# Shaping a nanobody against a head-tail joining protein

A lysine stands on a strand of the target, a head-tail joining protein, its positive charge close to hydrophobic side chains and a proline-rich stretch. The binder is a nanobody that meets this surface mainly through its CDR3 loop. All structures and binding effects here come from computer prediction, not laboratory tests.

Target sequence: MTTEERLLEELTIDDFRNRLTILYPKAAIDSRGNEIISYREGPIVWAYVEVHATGMSTSNSESHITRKILLVFRYRTDLSPETHFRVNGEIYVPISPPTDACGRHKYTYVECVEEVKNL

Starting nanobody: DVQLVESGGGLVQAGGSLRVSCAASGRGFSSRNLGWFRQAPGKEREFVAAINSSGGNTYYADSVKGRFTISRDSAKNTVYLQMNSLKPEDTAVYYCAAQYVYLRILHSDTDIYYYWGQGTQVTVSS

Co-folded model of the target and the binder:
Amino acid sequence: MTTEERLLEELTIDDFRNRLTILYPKAAIDSRGNEIISYREGPIVWAYVEVHATGMSTSNSESHITRKILLVFRYRTDLSPETHFRVNGEIYVPISPPTDACGRHKYTYVECVEEVKNL
Amino acid sequence: DVQLVESGGGLVQAGGSLRVSCAASGRGFSSRNLGWFRQAPGKEREFVAAINSSGGNTYYADSVKGRFTISRDSAKNTVYLQMNSLKPEDTAVYYCAAQYVYLRILHSDTDIYYYWGQGTQVTVSS
Repeated sequence: MTTEERLLEELTIDDFRNRLTILYPKAAIDSRGNEIISYREGPIVWAYVEVHATGMSTSNSESHITRKILLVFRYRTDLSPETHFRVNGEIYVPISPPTDACGRHKYTYVECVEEVKNL
Repeated sequence: DVQLVESGGGLVQAGGSLRVSCAASGRGFSSRNLGWFRQAPGKEREFVAAINSSGGNTYYADSVKGRFTISRDSAKNTVYLQMNSLKPEDTAVYYCAAQYVYLRILHSDTDIYYYWGQGTQVTVSS
């Protein structure tokens, strides 16, 4: 059974217990005139969250454990590659495209990794 | 929408040097972190090195630290891996990979990388 098939067959309304904020990217300028990415808060939706793995990453010579999750919510067409998601106070970044599960227009799912806050 | 093509592989004697290149095309390449991975026959693909979008931050696997240098030339949309002091165990297909979108920190996990090249063979003879 594929992940998409499992999501369609096994999820019920009770599984969508997390509030997920969609964060749309927008261009911004820092104090030095460089383009940077900031976010406009979009709608809040109910989501199913599944922890898939923890991994290792590095910043400034420090190793960090980062969480990889699967997010599932009702089908949407307004997502882009740069769309981010806030769940339980943490920001998650897509590692693969948001996908319509089996093309059924019922659930969108997206694999994400936790963004490590600026250290 | 991102395409990666590796080149520069070949046969080299142990102790020698070789530089492999990854030419990238497509929208938004300059804003992505890139990595080099390698796969020897019968083994899992393993992390070699990663570089951030500006080139200012790099991360290396312990097995190559001090011998390999990753760099990038954003004007040419190209990432390089300079391999010095090569050993027979460095023999592998070397893959260039890019993340789906920008991530602030560098990752060594293969499933964080979405775009992959076809690979270039590096063979180190004893």

Numbering runs sequentially along each chain, without an antibody scheme. Mutations are always in the binder, at position 59 in CDR2 or else in CDR3. Each design is built on and compared with the baseline, the best so far.

## Design 1

Problem: Would you expect Y to T at position 59, with L to H at position 106, to destabilise the complex?

Solution: Yes, it is predicted to be greatly destabilised. In the baseline, Y59 rests against target T58, and L106 makes a backbone hydrogen bond with it. The mutant has no reliable pose, so the cause is unclear.

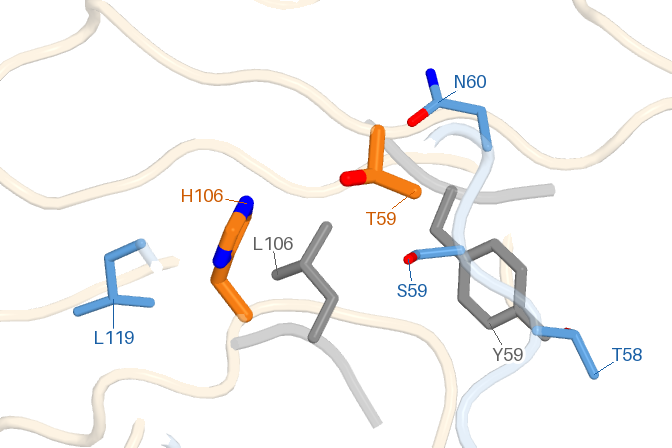
Positions 59 (Y to T) and 106 (L to H) near target T58 and S59, with old side chains gray, new ones orange and the target blue. The close-ups each come from a single predicted structure, whose polar contacts are dashed; the discussion ignores those that don't recur across predictions.

## Design 2

Problem: Is binding impaired by D to W at position 109?

Solution: Yes, predicted binding is impaired. Tryptophan lies against target A53, G55 and K68 but gives up aspartate's salt bridge to K68. Binder D111 also ends up near the like-charged target E111. These costs apparently outweigh the new packing.

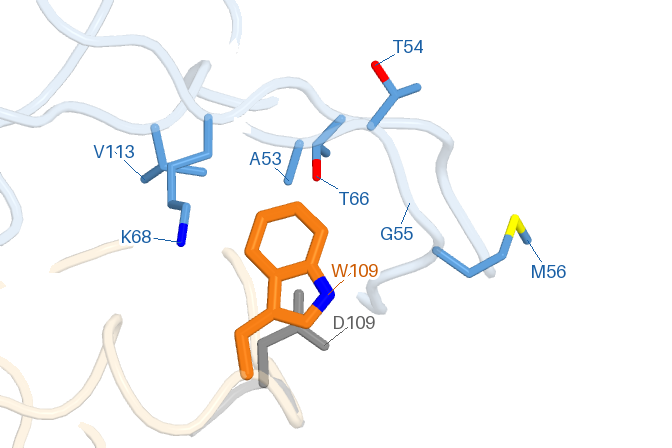
D to W at position 109, near target A53, G55 and K68.

## Design 3

Problem: How does binding shift, if at all, with Y to L at position 59 and Y to V at position 100?

Solution: It is predicted to shift far downward, with no dependable pose. Y59 normally touches target T58, while Y100 covers target P81 and P94 through P97. Valine may be too short for that patch, though either mutation could be responsible.

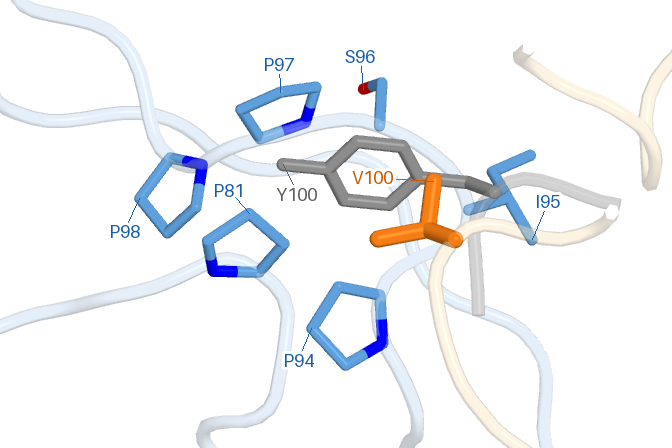
Y to V at position 100, near target P81 and P94 through P97.

## Design 4

Problem: How would you describe the impact of Y to H at position 100 and I to N at position 105?

Solution: Strongly negative, the prediction suggests. Smaller, more polar residues replace Y100 on the target's prolines and I105 against target S57, S59 and V116. No convincing pose emerges to separate their effects.

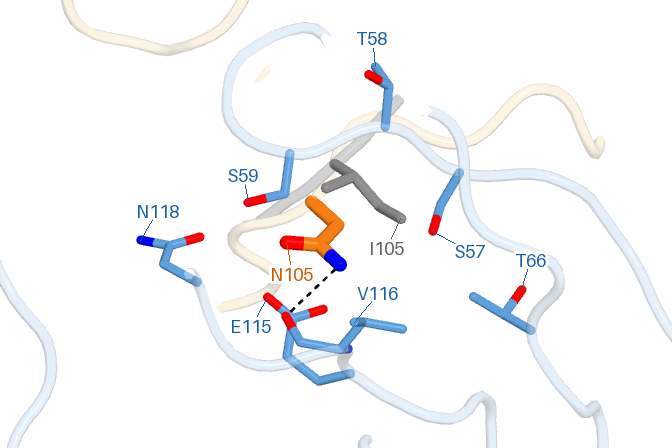
I to N at position 105, near target S57, S59 and V116.

## Design 5

Problem: What does Y to R at position 114 do to the interaction?

Solution: It greatly loosens the predicted interaction, leaving the pose uncertain. Y114 lies on target S96 and P97. Aromatic rings stack well on proline, and a flexible, charged arginine is probably a poor substitute.

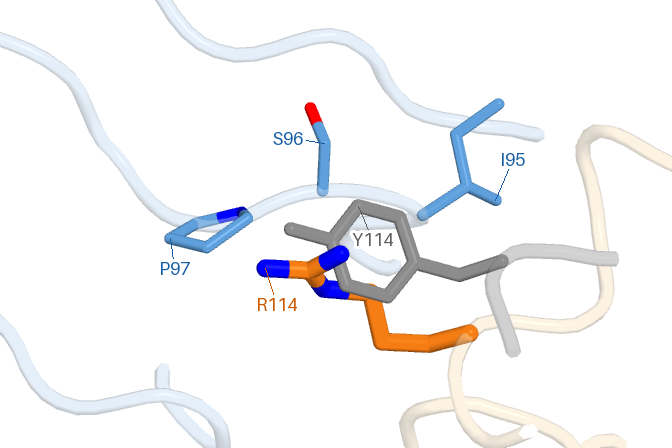
Y to R at position 114, near target S96 and P97.

## Design 6

Problem: Would H to N at position 107, with D to W at position 111, destabilise the complex?

Solution: Yes, it is likely destabilised. N107 keeps histidine's contact with target S57, loses target T66 and hydrogen-bonds to the target M56 backbone. W111 packs against target K68, I95 and V113, but the salt bridges from binder D109 and D111 to K68 disappear. The baseline remains the starting nanobody.

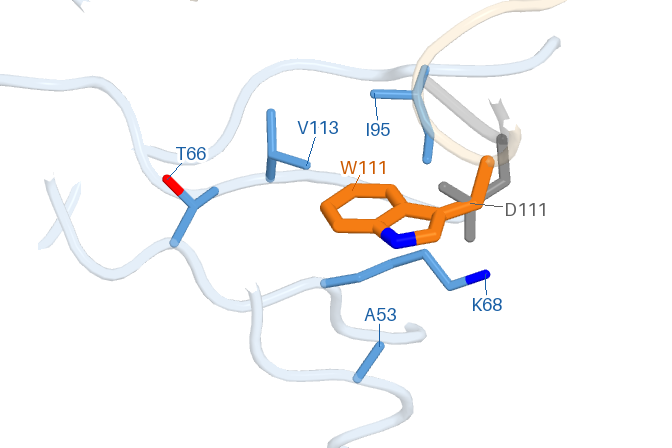
D to W at position 111, near target K68, I95 and V113.

## Design 7

Problem: Is binding impaired by Y to W at position 59 and D to W at position 111?

Solution: Not at all; predicted binding is enhanced, and this becomes the baseline. W59 extends tyrosine's contact with target T58 to M56 and S57. W111 trades its predecessor's salt bridge for packing on target A53, T54, K68, I95 and V113. Binder D109 also leaves K68 and, along with binder S108, hydrogen-bonds to the target M56 backbone.

Design 6 also has W111, so the difference presumably lies in gaining W59, keeping H107, or both.

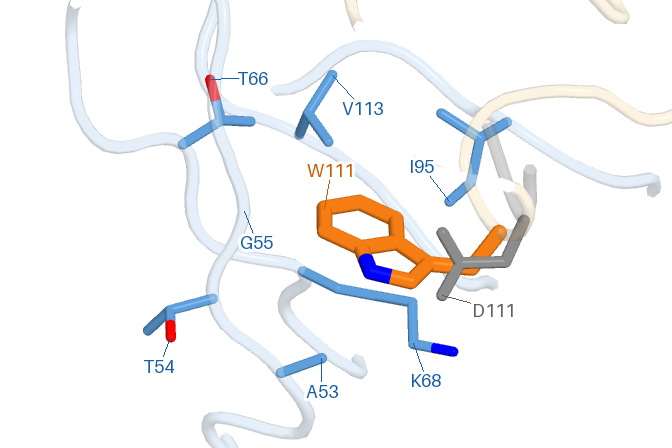
D to W at position 111, near target A53, T54, K68, I95 and V113.

## Design 8

Problem: How does binding shift with Y to R at position 114 on this baseline?

Solution: It shifts downward in the prediction. Arginine still touches target P97 but loses S96, and binder W111 slips off target T54. As in design 5, the ring seems to fit better.

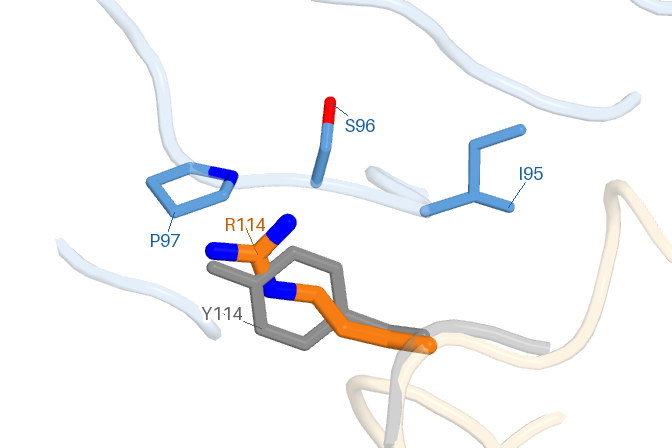
Y to R at position 114, beside target I95, S96 and P97.

## Design 9

Problem: What is the impact of Q to P at position 99?

Solution: Positive for predicted binding, so P99 joins the baseline. Neither residue touches the target consistently, and binder L103 and H107 lose contact with target V113 and T66, respectively. The contacts do not explain the gain; proline may stiffen the base of CDR3.

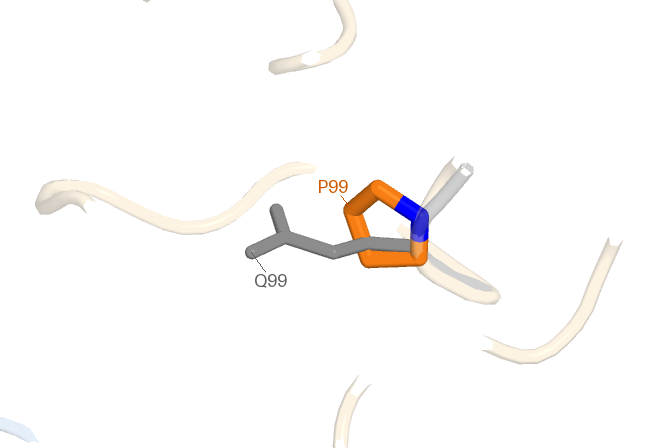
Q to P at position 99, with no target residue close enough to draw.

## Design 10

Problem: What do L to R at position 106 and Y to R at position 114 do to the interaction?

Solution: They are predicted to loosen it severely, and no trustworthy pose remains. The mutations remove the ring on target P97 and add charge where the binder's backbone pairs with target T58. R114 is already unfavorable alone, so R106's share is unknown.

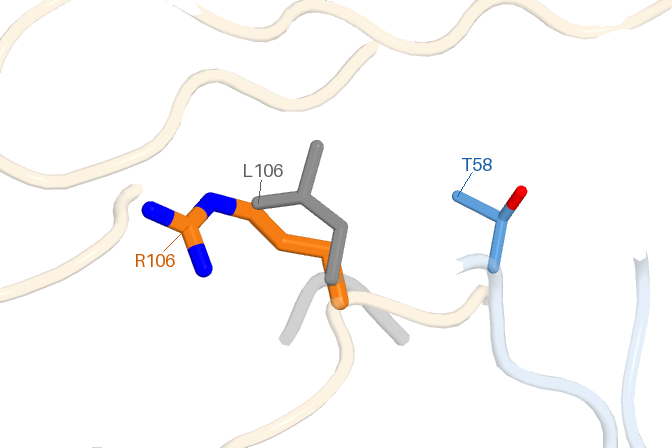
L to R at position 106, laid onto the baseline's pose beside target T58.

## Design 11

Problem: Would you expect S to M at position 108 to destabilise the complex?

Solution: No, stability likely stays about the same, and S108 is kept. Methionine retains the backbone hydrogen bond to target M56 and adds packing there, which suggests the backbone matters more than the side chain.

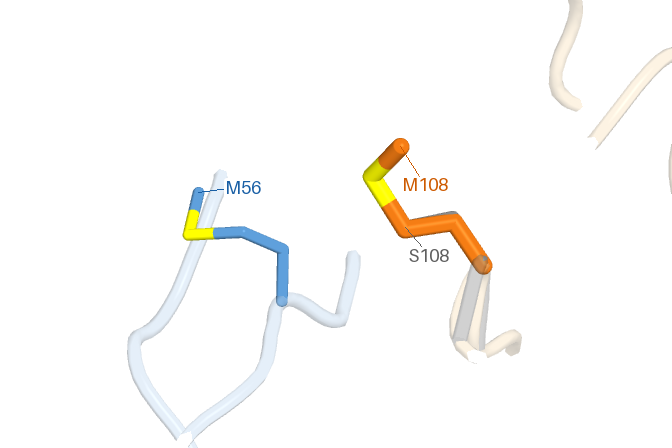
S to M at position 108, beside target M56.

## Design 12

Problem: Is binding impaired by Y to R at position 100?

Solution: Yes, predicted binding is severely impaired. Arginine keeps target P81 but abandons P94 through P97, and binder Y114 loses target S96 and P97. This largely nonpolar patch appears ill suited to a charge.

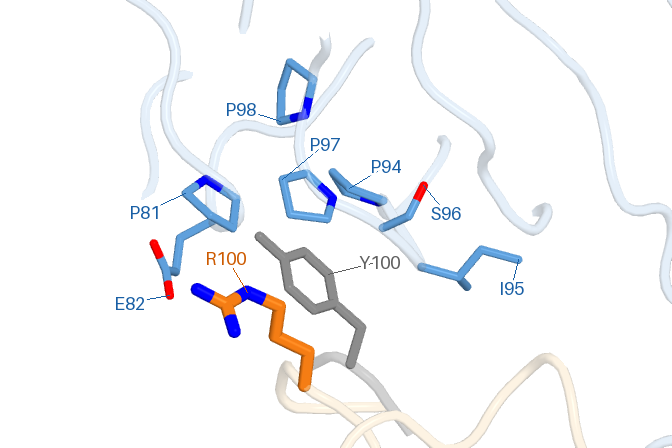
Y to R at position 100, near target P81 and P94 through P97.

## Design 13

Problem: How does binding shift with W to Q at position 111 and Y to H at position 114?

Solution: It is expected to drop sharply. Q111 hydrogen-bonds to target K68 but lacks tryptophan's reach to A53, I95 and V113. H114 keeps target P97 and loses S96, while binder D109 releases target G55 and M56. Reduced packing at either position could be the cause.

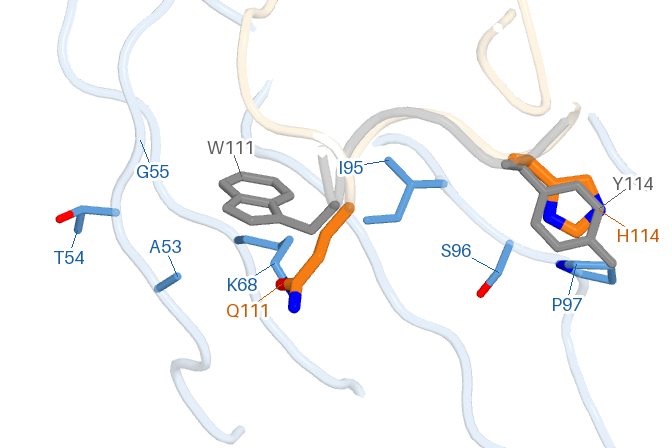
W to Q at position 111 and Y to H at position 114, near target K68, I95, S96 and P97.

## Design 14

Problem: How would you describe the impact of Y to L at position 100 and W to E at position 111?

Solution: Negligible, most likely, and the baseline stands. Leucine covers the same target prolines as tyrosine. E111 and binder D109 form salt bridges with target K68, perhaps offsetting the loss of tryptophan's packing and of D109's bond to target M56.

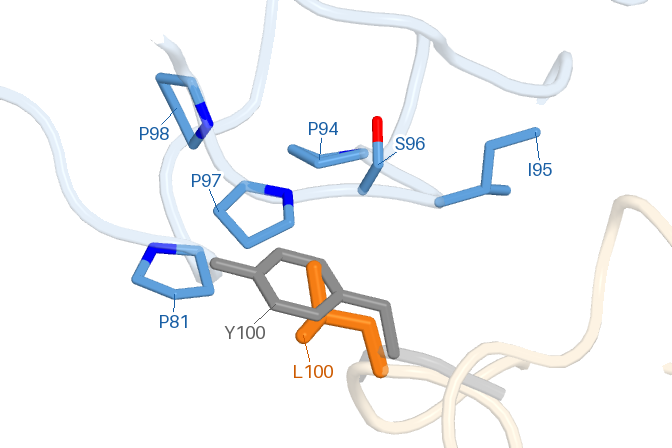
Y to L at position 100, near target P81 and P94 through P97.

## Design 15

Problem: What do H to Y at position 107 and W to I at position 111 do to the interaction?

Solution: They loosen it greatly in the prediction, which yields no credible pose. Tyrosine may crowd target S57, where histidine rests. Alternatively, isoleucine may fail because it neither matches tryptophan's spread nor pairs with the charge of target K68.

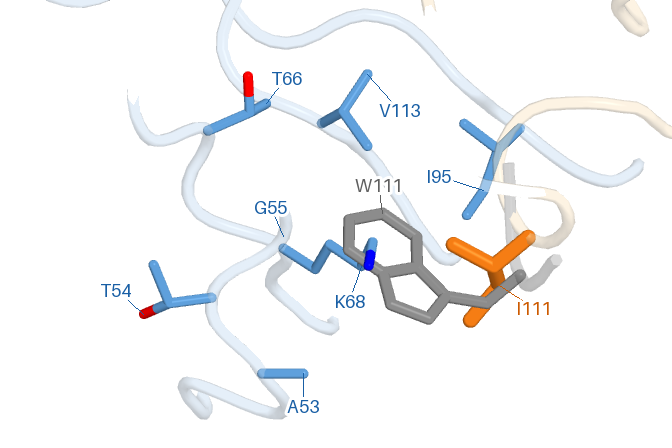
W to I at position 111, near target A53, K68, I95 and V113.

## Design 16

Problem: Would I to Q at position 105, with I to V at position 112, destabilise the complex?

Solution: No, it is likely stabilised, and both mutations are kept. Q105 preserves isoleucine's packing on target S57 and V116 and adds a hydrogen bond to the V116 backbone. Where I112 rests on target V113, V112 only grazes I95 and V113. The new bond is a plausible cause, but neither mutation is tested alone.

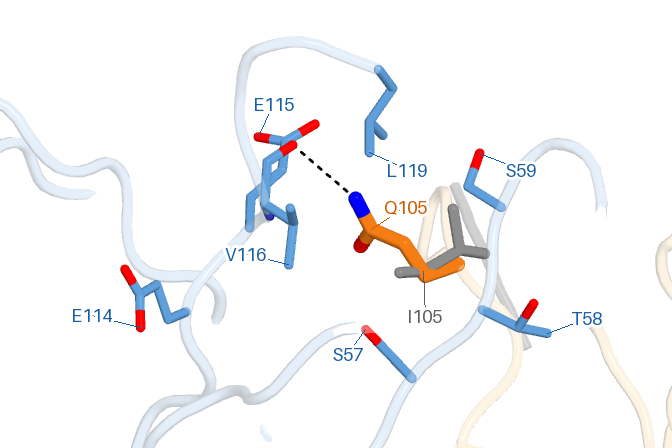
I to Q at position 105, near target S57 and V116.

## What this target wants

Design 16 is the best overall, with W59, P99, Q105, W111 and V112, and is predicted to bind far better than the start.

Final nanobody: DVQLVESGGGLVQAGGSLRVSCAASGRGFSSRNLGWFRQAPGKEREFVAAINSSGGNTWYADSVKGRFTISRDSAKNTVYLQMNSLKPEDTAVYYCAAPYVYLRQLHSDTWVYYYWGQGTQVTVSS

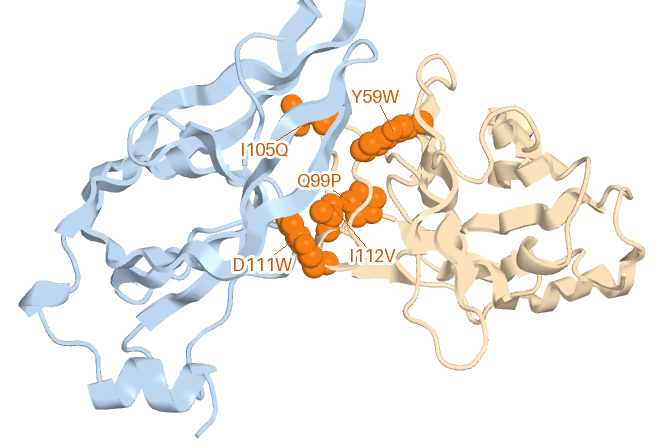
The final complex, with the target pale blue, the binder pale orange and the mutated side chains as orange spheres.

The predictions favor a large hydrophobic residue at binder position 100 and tyrosine at 114, covering the target's prolines. Position 111 suits tryptophan, spanning target K68 and its nonpolar neighbours, though glutamate paired with K68 does about as well alongside L100.

Along target M56 to T58, they favor W59, H107 and backbone hydrogen bonds from binder positions 106, 108 and 109. Binder R104 pairs with target E115, Q105 reaches the target V116 backbone, and P99 helps without steady contact.

They disfavor arginine at 100 or 114 and tryptophan at 109. Smaller residues at 59, and glutamine or isoleucine at 111, appear only in unfavorable pairs, so they merit caution rather than exclusion.